# Designing a minibinder against a Stenotrophomonas protein

The target is a pyridoxamine 5'-phosphate oxidase family protein from Stenotrophomonas.

Target sequence: MPNSPAFSERIDALLAEFHVLSLAACDGDRQWAAPLFYVFDPARTRLVLVTDPATEHGTLMLRNSEVVVTVAGGGADIGQLRGLQMRGHATPIAQARTDGGAVLYQQRFKPPVALSPVYWQFVPSWIKATDNRVRFGYKERWPQQ

Starting binder: GDAEREALKKAVIEFLNAEHADLVRNYMPNMEEDEVDEEDESPAAEATRRAKKLLKLLERVKATDDIDEIKEILAEALQ

Predicted structure:
Amino acid sequence: MPNSPAFSERIDALLAEFHVLSLAACDGDRQWAAPLFYVFDPARTRLVLVTDPATEHGTLMLRNSEVVVTVAGGGADIGQLRGLQMRGHATPIAQARTDGGAVLYQQRFKPPVALSPVYWQFVPSWIKATDNRVRFGYKERWPQQ
Amino acid sequence: GDAEREALKKAVIEFLNAEHADLVRNYMPNMEEDEVDEEDESPAAEATRRAKKLLKLLERVKATDDIDEIKEILAEALQ
Repeated sequence: MPNSPAFSERIDALLAEFHVLSLAACDGDRQWAAPLFYVFDPARTRLVLVTDPATEHGTLMLRNSEVVVTVAGGGADIGQLRGLQMRGHATPIAQARTDGGAVLYQQRFKPPVALSPVYWQFVPSWIKATDNRVRFGYKERWPQQ
Repeated sequence: GDAEREALKKAVIEFLNAEHADLVRNYMPNMEEDEVDEEDESPAAEATRRAKKLLKLLERVKATDDIDEIKEILAEALQ
């Protein structure tokens, strides 16, 4: 019954600021990356996303849940550049109708019910946050070393 | 196409096998043929019923060449 340590306030704020992540999956021979909408679920320290398991990255994640994920912002202004580089696991969410994070995603993005979307959770194991607003090249790691 | 169907089929088989293996490792002691009281609501009884469901879904996914049926099997596994 593992509980991930809580994220720092900075990481929480960065996850709450953005709505699209880039995810890269692989199975040893093949790799694929995709942009996906997400919600941050702080109660379970995870991101929740929707994607079709039959896509390139969907079949890769079913075979190997280890993925890397980035979120970034700040546009073209290098002094405003901020974001997260993450490693972790992406797996389908069972019983999504009653899952608190899947409900958050549904409320935020309201995907059409007729599509019967498959919900996934991304649970980070390691994060490097960059936030040039603090100072150029500012980094923070989670878990703390 | 045929390549997409085969990739999804292989991925779903591997996913279901991993889910089943995790259930056996975490919740079920070394028992041969399980007899589960249908009214037992304990975590171990629920894990046994789910493990049997996953094995039936594995048989179904291996037997089909229909991508829509493969998607339905995955959806059923996630219910």

All structures and effects on binding described here are computed predictions, not measurements.

## Around the target's Leu62 and Pro92

What is the likely effect of Val12Ile, in the binder's first helix? Likely a large loss in binding. Val12 only grazes the target's Leu62, and with isoleucine the binder has no reliable placement. The extra methyl group may crowd a tight space, though the contacts do not show this. The starting sequence remains the working design, the best so far and the basis for the next round.

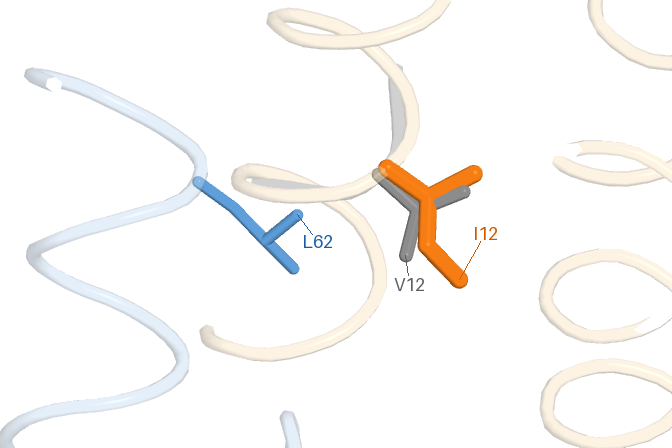
Val12Ile overlaid on the earlier pose near the target's Leu62, with the old side chain gray, the new one orange and target residues blue. Throughout, dashed lines are the polar contacts of just the one model drawn; the text goes by what most predictions agree on, which may be fewer bonds.

Does Leu74Phe, in the binder's third helix, give the target a stronger partner? No, an equivalent one is predicted. Leu74 rests against the target's Pro53, while phenylalanine also reaches Leu62, Pro92 and Val118. The wider hydrophobic contact brings no clear benefit, so leucine stays.

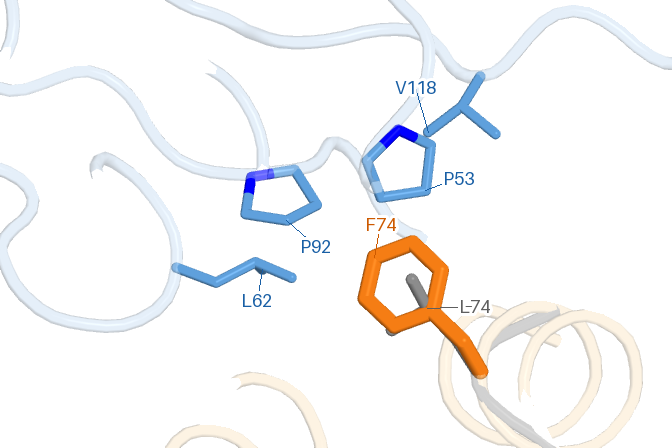
Leu74Phe with the target's Pro53, Leu62, Pro92 and Val118.

Should Leu78Val, at the end of the third helix, be avoided? Yes, predicted binding drops sharply. Leu78 lies against the target's Pro92 and makes a backbone-to-backbone hydrogen bond with its Gln95. Valine gives no convincing complex, perhaps because a shorter side chain that branches next to the backbone fits this spot poorly.

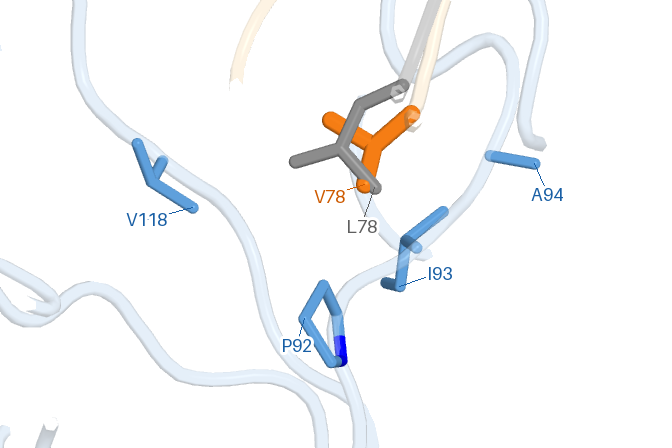
Leu78Val with the target's Pro92, Ile93, Ala94 and Val118.

## Facing the target's Arg63

Does Lys10Glu, in the first helix, compromise binding? It doesn't; it is predicted to strengthen it. The binder's Lys10 lies against the target's Arg63, putting like charges close together. Glutamate forms a salt bridge with that arginine, and trading repulsion for attraction probably explains the gain. Lys10Glu joins the working design.

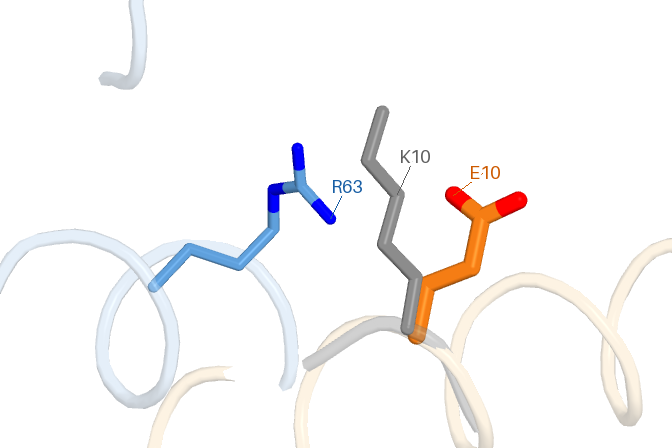
Lys10Glu beside the target's Arg63.

## The third helix and the target's prolines

With Glu10 in place, does Leu74Phe help or harm binding? Neither, really, in the prediction. The ring again extends the contact from the target's Pro53 to Leu62, Pro92 and Val118 without a clear advantage, and the working design keeps Leu74.

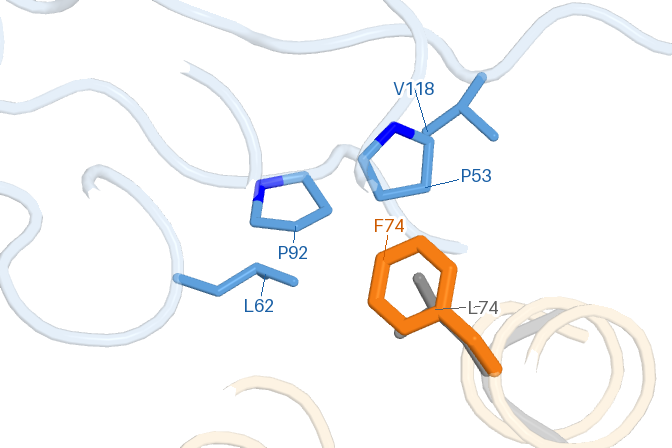
Leu74Phe among the target's Pro53, Leu62, Pro92 and Val118.

What is Leu78Val likely to do in this working design? It likely causes a large loss in binding. Leucine's contacts with the target's Pro92 and Gln95 give way to an uncertain placement of the whole binder. The improved charge pairing on the first helix does not appear to compensate.

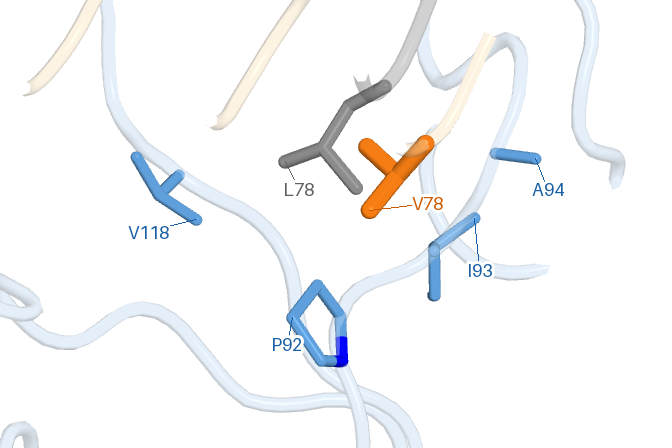
Leu78Val beside the target's Pro92, Ile93, Ala94 and Val118.

Does Leu78Phe make the binder a stronger partner? No, a much weaker one is predicted. Where leucine fits against the target's Pro92, phenylalanine yields no dependable bound arrangement. Its rigid ring may be too bulky for the space.

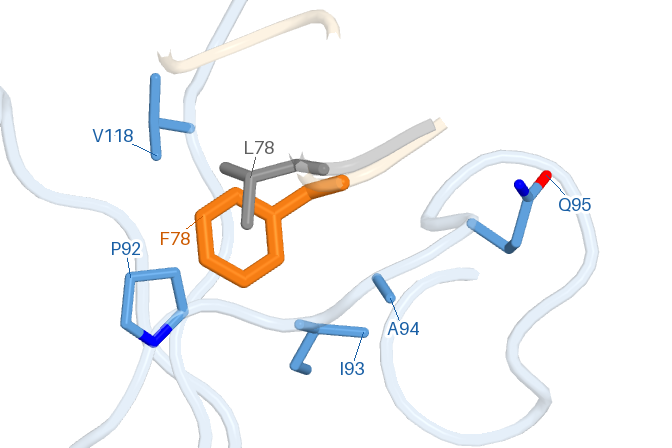
Leu78Phe with the target's Pro92, Ile93, Ala94, Gln95 and Val118.

Is Leu78Ile a change to avoid? Yes, modelled binding drops, though less severely. Isoleucine keeps the contact with the target's Pro92 and the backbone bond to Gln95. Elsewhere, the binder's Leu74 gains contact with the target's Leu62, while its Glu10 loses the salt bridge to the target's Arg63. Leucine and isoleucine are the same size, so the different branching may shift how the binder sits.

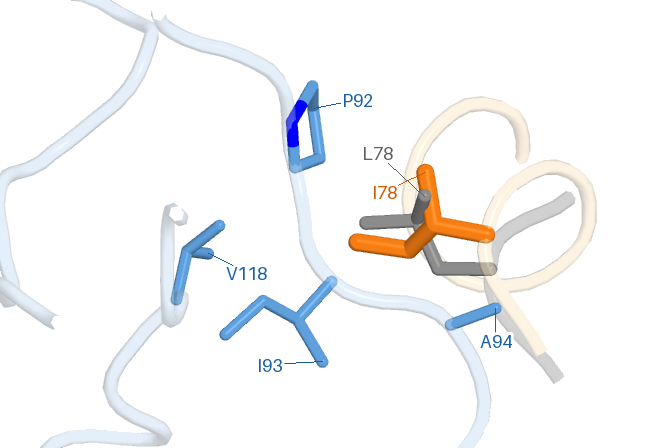
Leu78Ile with the target's Pro92, Ile93, Ala94 and Val118.

## The target's loops at Asp52 and Gln95

Does Glu4Pro, early in the first helix, compromise binding? Yes, predicted binding suffers. Glu4 brushes the target's Ala54, whereas proline makes no consistent contact with the target. So faint a contact explains little, and proline's constrained backbone may instead alter the start of the helix. Glu4 stays.

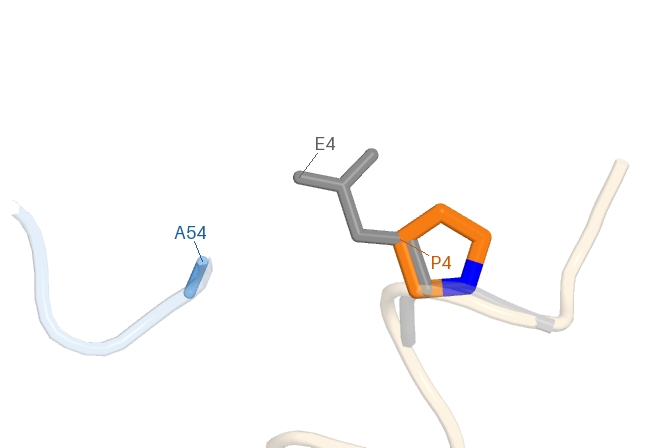
Glu4Pro near the target's Ala54.

What effect can be expected from Leu78Met? Likely a large loss in binding. Methionine is hydrophobic and flexible, yet the binder no longer settles reliably as it does with leucine against the target's Pro92 and Gln95. Taken with valine, phenylalanine and isoleucine, this suggests that the site needs leucine's particular shape.

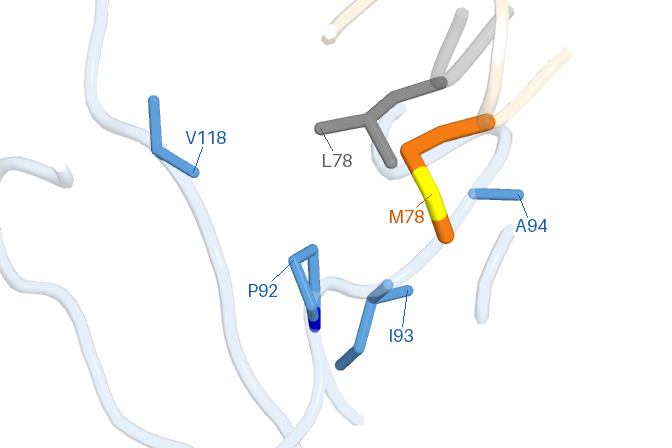
Leu78Met with the target's Pro92, Ile93, Ala94 and Val118.

Does Lys71Arg, in the third helix, give the target a stronger partner than the working design? Yes, a stronger one is predicted. Lys71 only skims the target's Asp52 and Ala54, but arginine forms a salt bridge with Asp52. The charge is unchanged, so arginine's longer reach and broad hydrogen-bonding tip probably make the difference. Although the binder's Leu8 loses contact with the target's Thr59, Lys71Arg is carried forward alongside Lys10Glu.

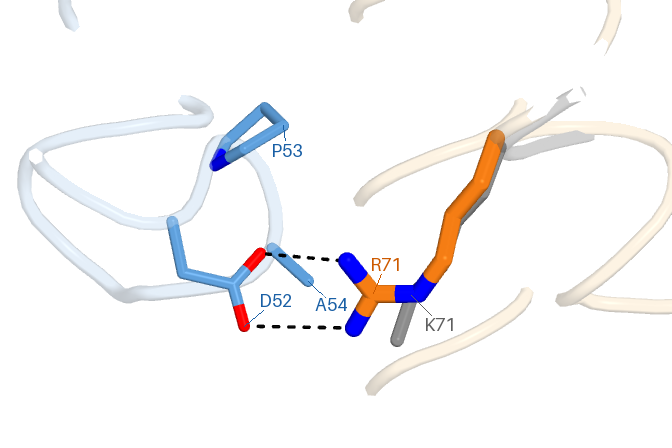
Lys71Arg with the target's Asp52, Pro53 and Ala54.

Should Leu74Phe be avoided now that Arg71 sits a helical turn away? Yes, computed binding drops. Here Leu74 already touches the target's Pro53 and Leu62. Phenylalanine adds Pro92 and Val118, and the binder's Leu8 regains the target's Thr59. These added contacts do not explain the loss, and Leu74 is retained.

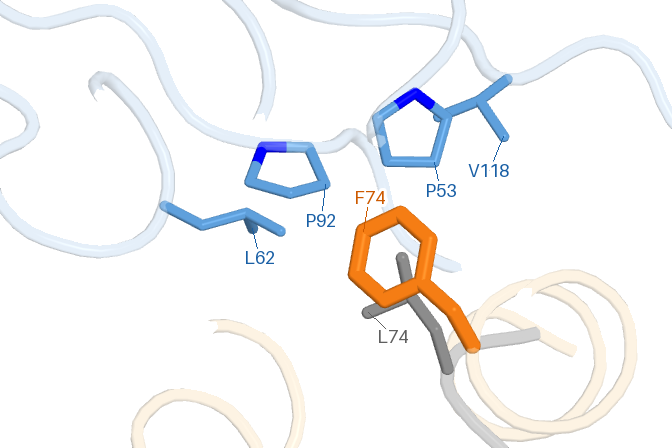
Leu74Phe beside the target's Pro53, Leu62, Pro92 and Val118.

## The target's helix from Thr59 to Arg63 and its surroundings

Does Glu14Ser, in the binder's first helix, compromise binding? No, it strengthens the predicted binding. Glu14 touches the target's Arg63 and forms a salt bridge with it, but also lies near the target's negatively charged Asp27. Small, neutral serine still touches Arg63, so relief from repulsion plausibly outweighs the lost bridge. Glu14Ser enters the working design.

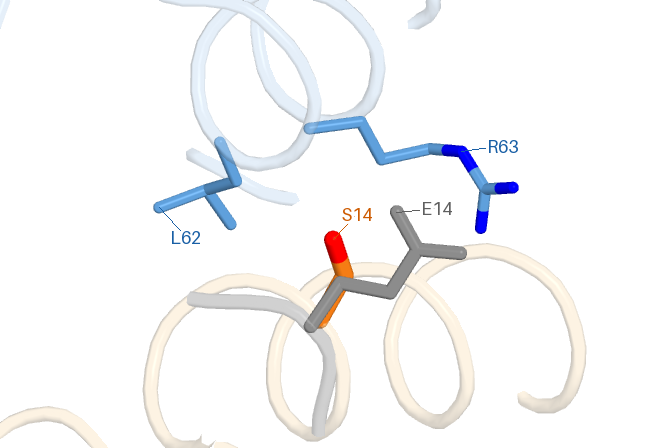
Glu14Ser with the target's Leu62 and Arg63.

Put plainly, does Val12Glu help or harm? It greatly harms predicted binding. Valine has only a glancing contact with the target's Leu62, yet glutamate leaves the complex ill-defined. Since hydrophobic isoleucine also fares badly, charge is unlikely to be the whole story. Both are larger than valine and may disturb packing around the first helix.

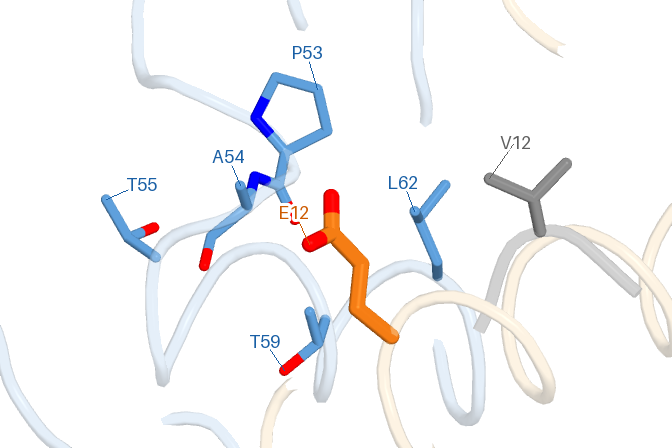
Val12Glu overlaid on the earlier pose, with the target's Pro53, Ala54, Thr55, Thr59 and Leu62.

What is the likely effect of Leu74Phe with Ser14 in the binder? Likely no real change. Leucine touches the target's Pro53, and phenylalanine once more adds Leu62, Pro92 and Val118. Touching more of the target does not by itself improve a design, and Leu74 stays.

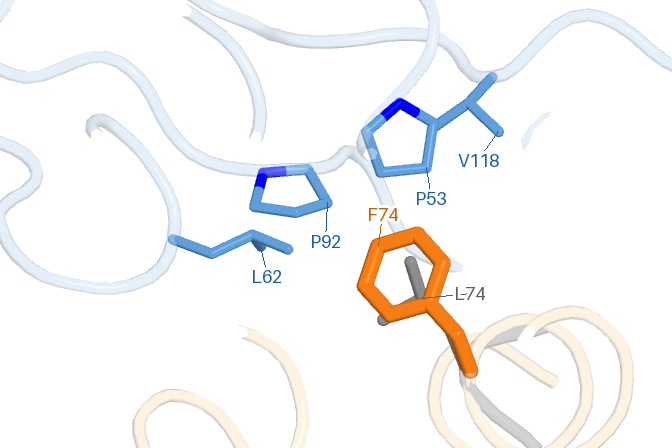
Leu74Phe and the target's Pro53, Leu62, Pro92 and Val118.

Would Phe15Tyr, in the first helix, make a stronger partner? No, an equivalent one in the model. Both rings lie against the target's Leu62 and Pro92, which suggests that the ring does the work and the added hydroxyl is simply tolerated. The working design keeps Phe15.

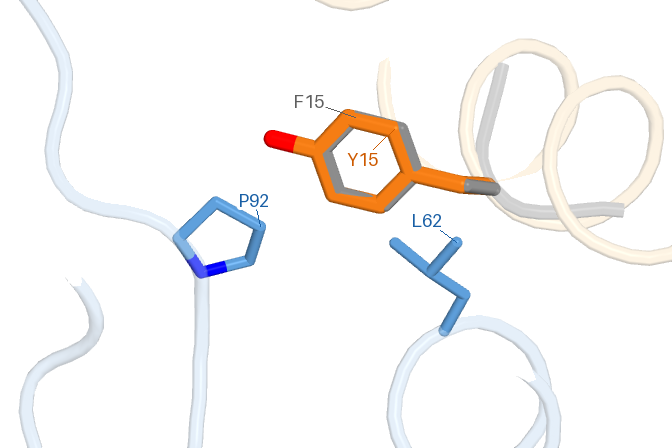
Phe15Tyr with the target's Leu62 and Pro92.

Should Leu8Gln, also in the first helix, be avoided? Yes, predicted binding falls steeply. Leu8 covers the target's Pro53 and Ala54, while the glutamine variant has no trustworthy position on the target. A polar amide is probably a poor match for this nonpolar patch.

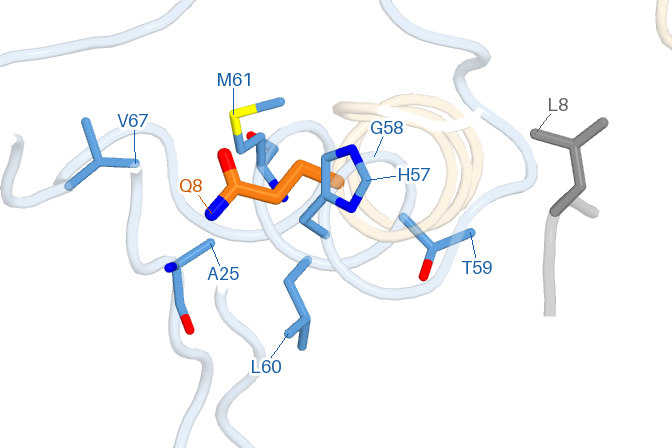
Leu8Gln overlaid on the earlier pose, with target residues including His57, Gly58, Thr59, Leu60 and Met61.

Does Glu10Trp compromise binding? Yes, severely, according to the prediction. In this working design Glu10 only brushes the target's Arg63, yet tryptophan leaves no well-defined complex. That light contact does not account for so large a loss; the ring's bulk or the missing negative charge may contribute. Glu10 stays.

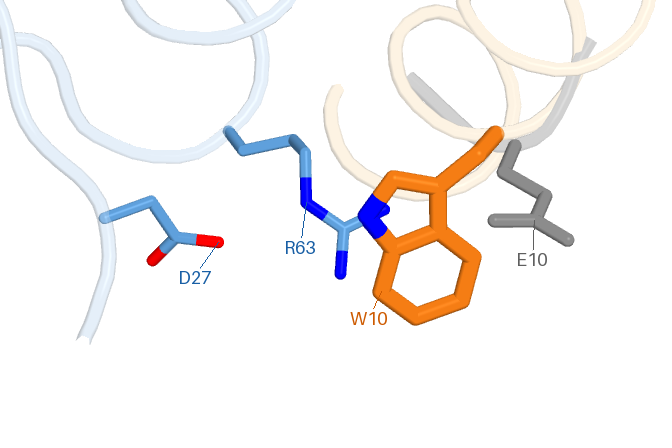
Glu10Trp overlaid on the earlier pose, with the target's Asp27 and Arg63.

## The whole interface

The best design overall carries Lys10Glu/Glu14Ser/Lys71Arg. It is predicted to bind far better than the starting binder, and its interface is modelled with confidence.

Final binder: GDAEREALKEAVISFLNAEHADLVRNYMPNMEEDEVDEEDESPAAEATRRAKKLLKLLERVKATDDIDEIREILAEALQ

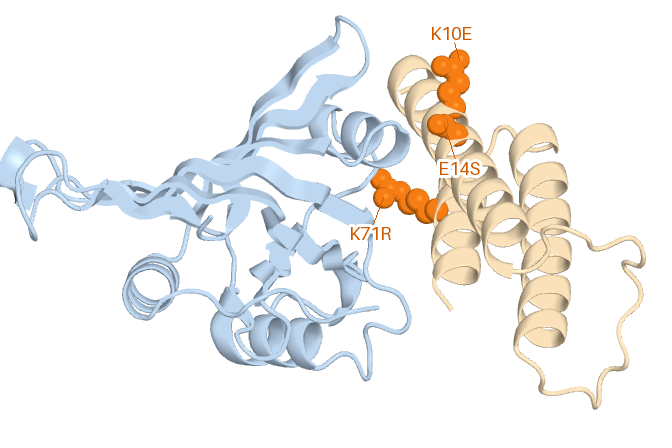
The final complex, with the target pale blue, the binder pale orange and the side chains that differ from the start as orange spheres.

The predictions favor a closely fitted hydrophobic face built from the binder's first and third helices. On the first, Leu8 covers the target's Pro53 and Ala54, and small Ala11 sits against the target's Thr59, Leu62 and Arg63. Binder position 15 accepts phenylalanine or tyrosine against the target's Leu62 and Pro92. On the third helix, Leu74 meets the target's Pro53 and Leu78 meets its Pro92, while the backbone of the binder's Leu78 and Gln79 hydrogen-bonds to the target's Gln95.

The predicted gains come from the polar positions around this face. They favor glutamate at binder position 10 near the target's Arg63, neutral serine at 14 where the target's Asp27 is close, and arginine at 71 to pair with the target's Asp52.

The predictions argue against replacing the binder's Leu78, even with a similar hydrophobic residue, and against enlarging its Val12. They also disfavor proline at binder position 4, glutamine at 8 and tryptophan at 10. Phenylalanine at 74 reaches more of the target but is neutral at best, so leucine is the favored side chain there.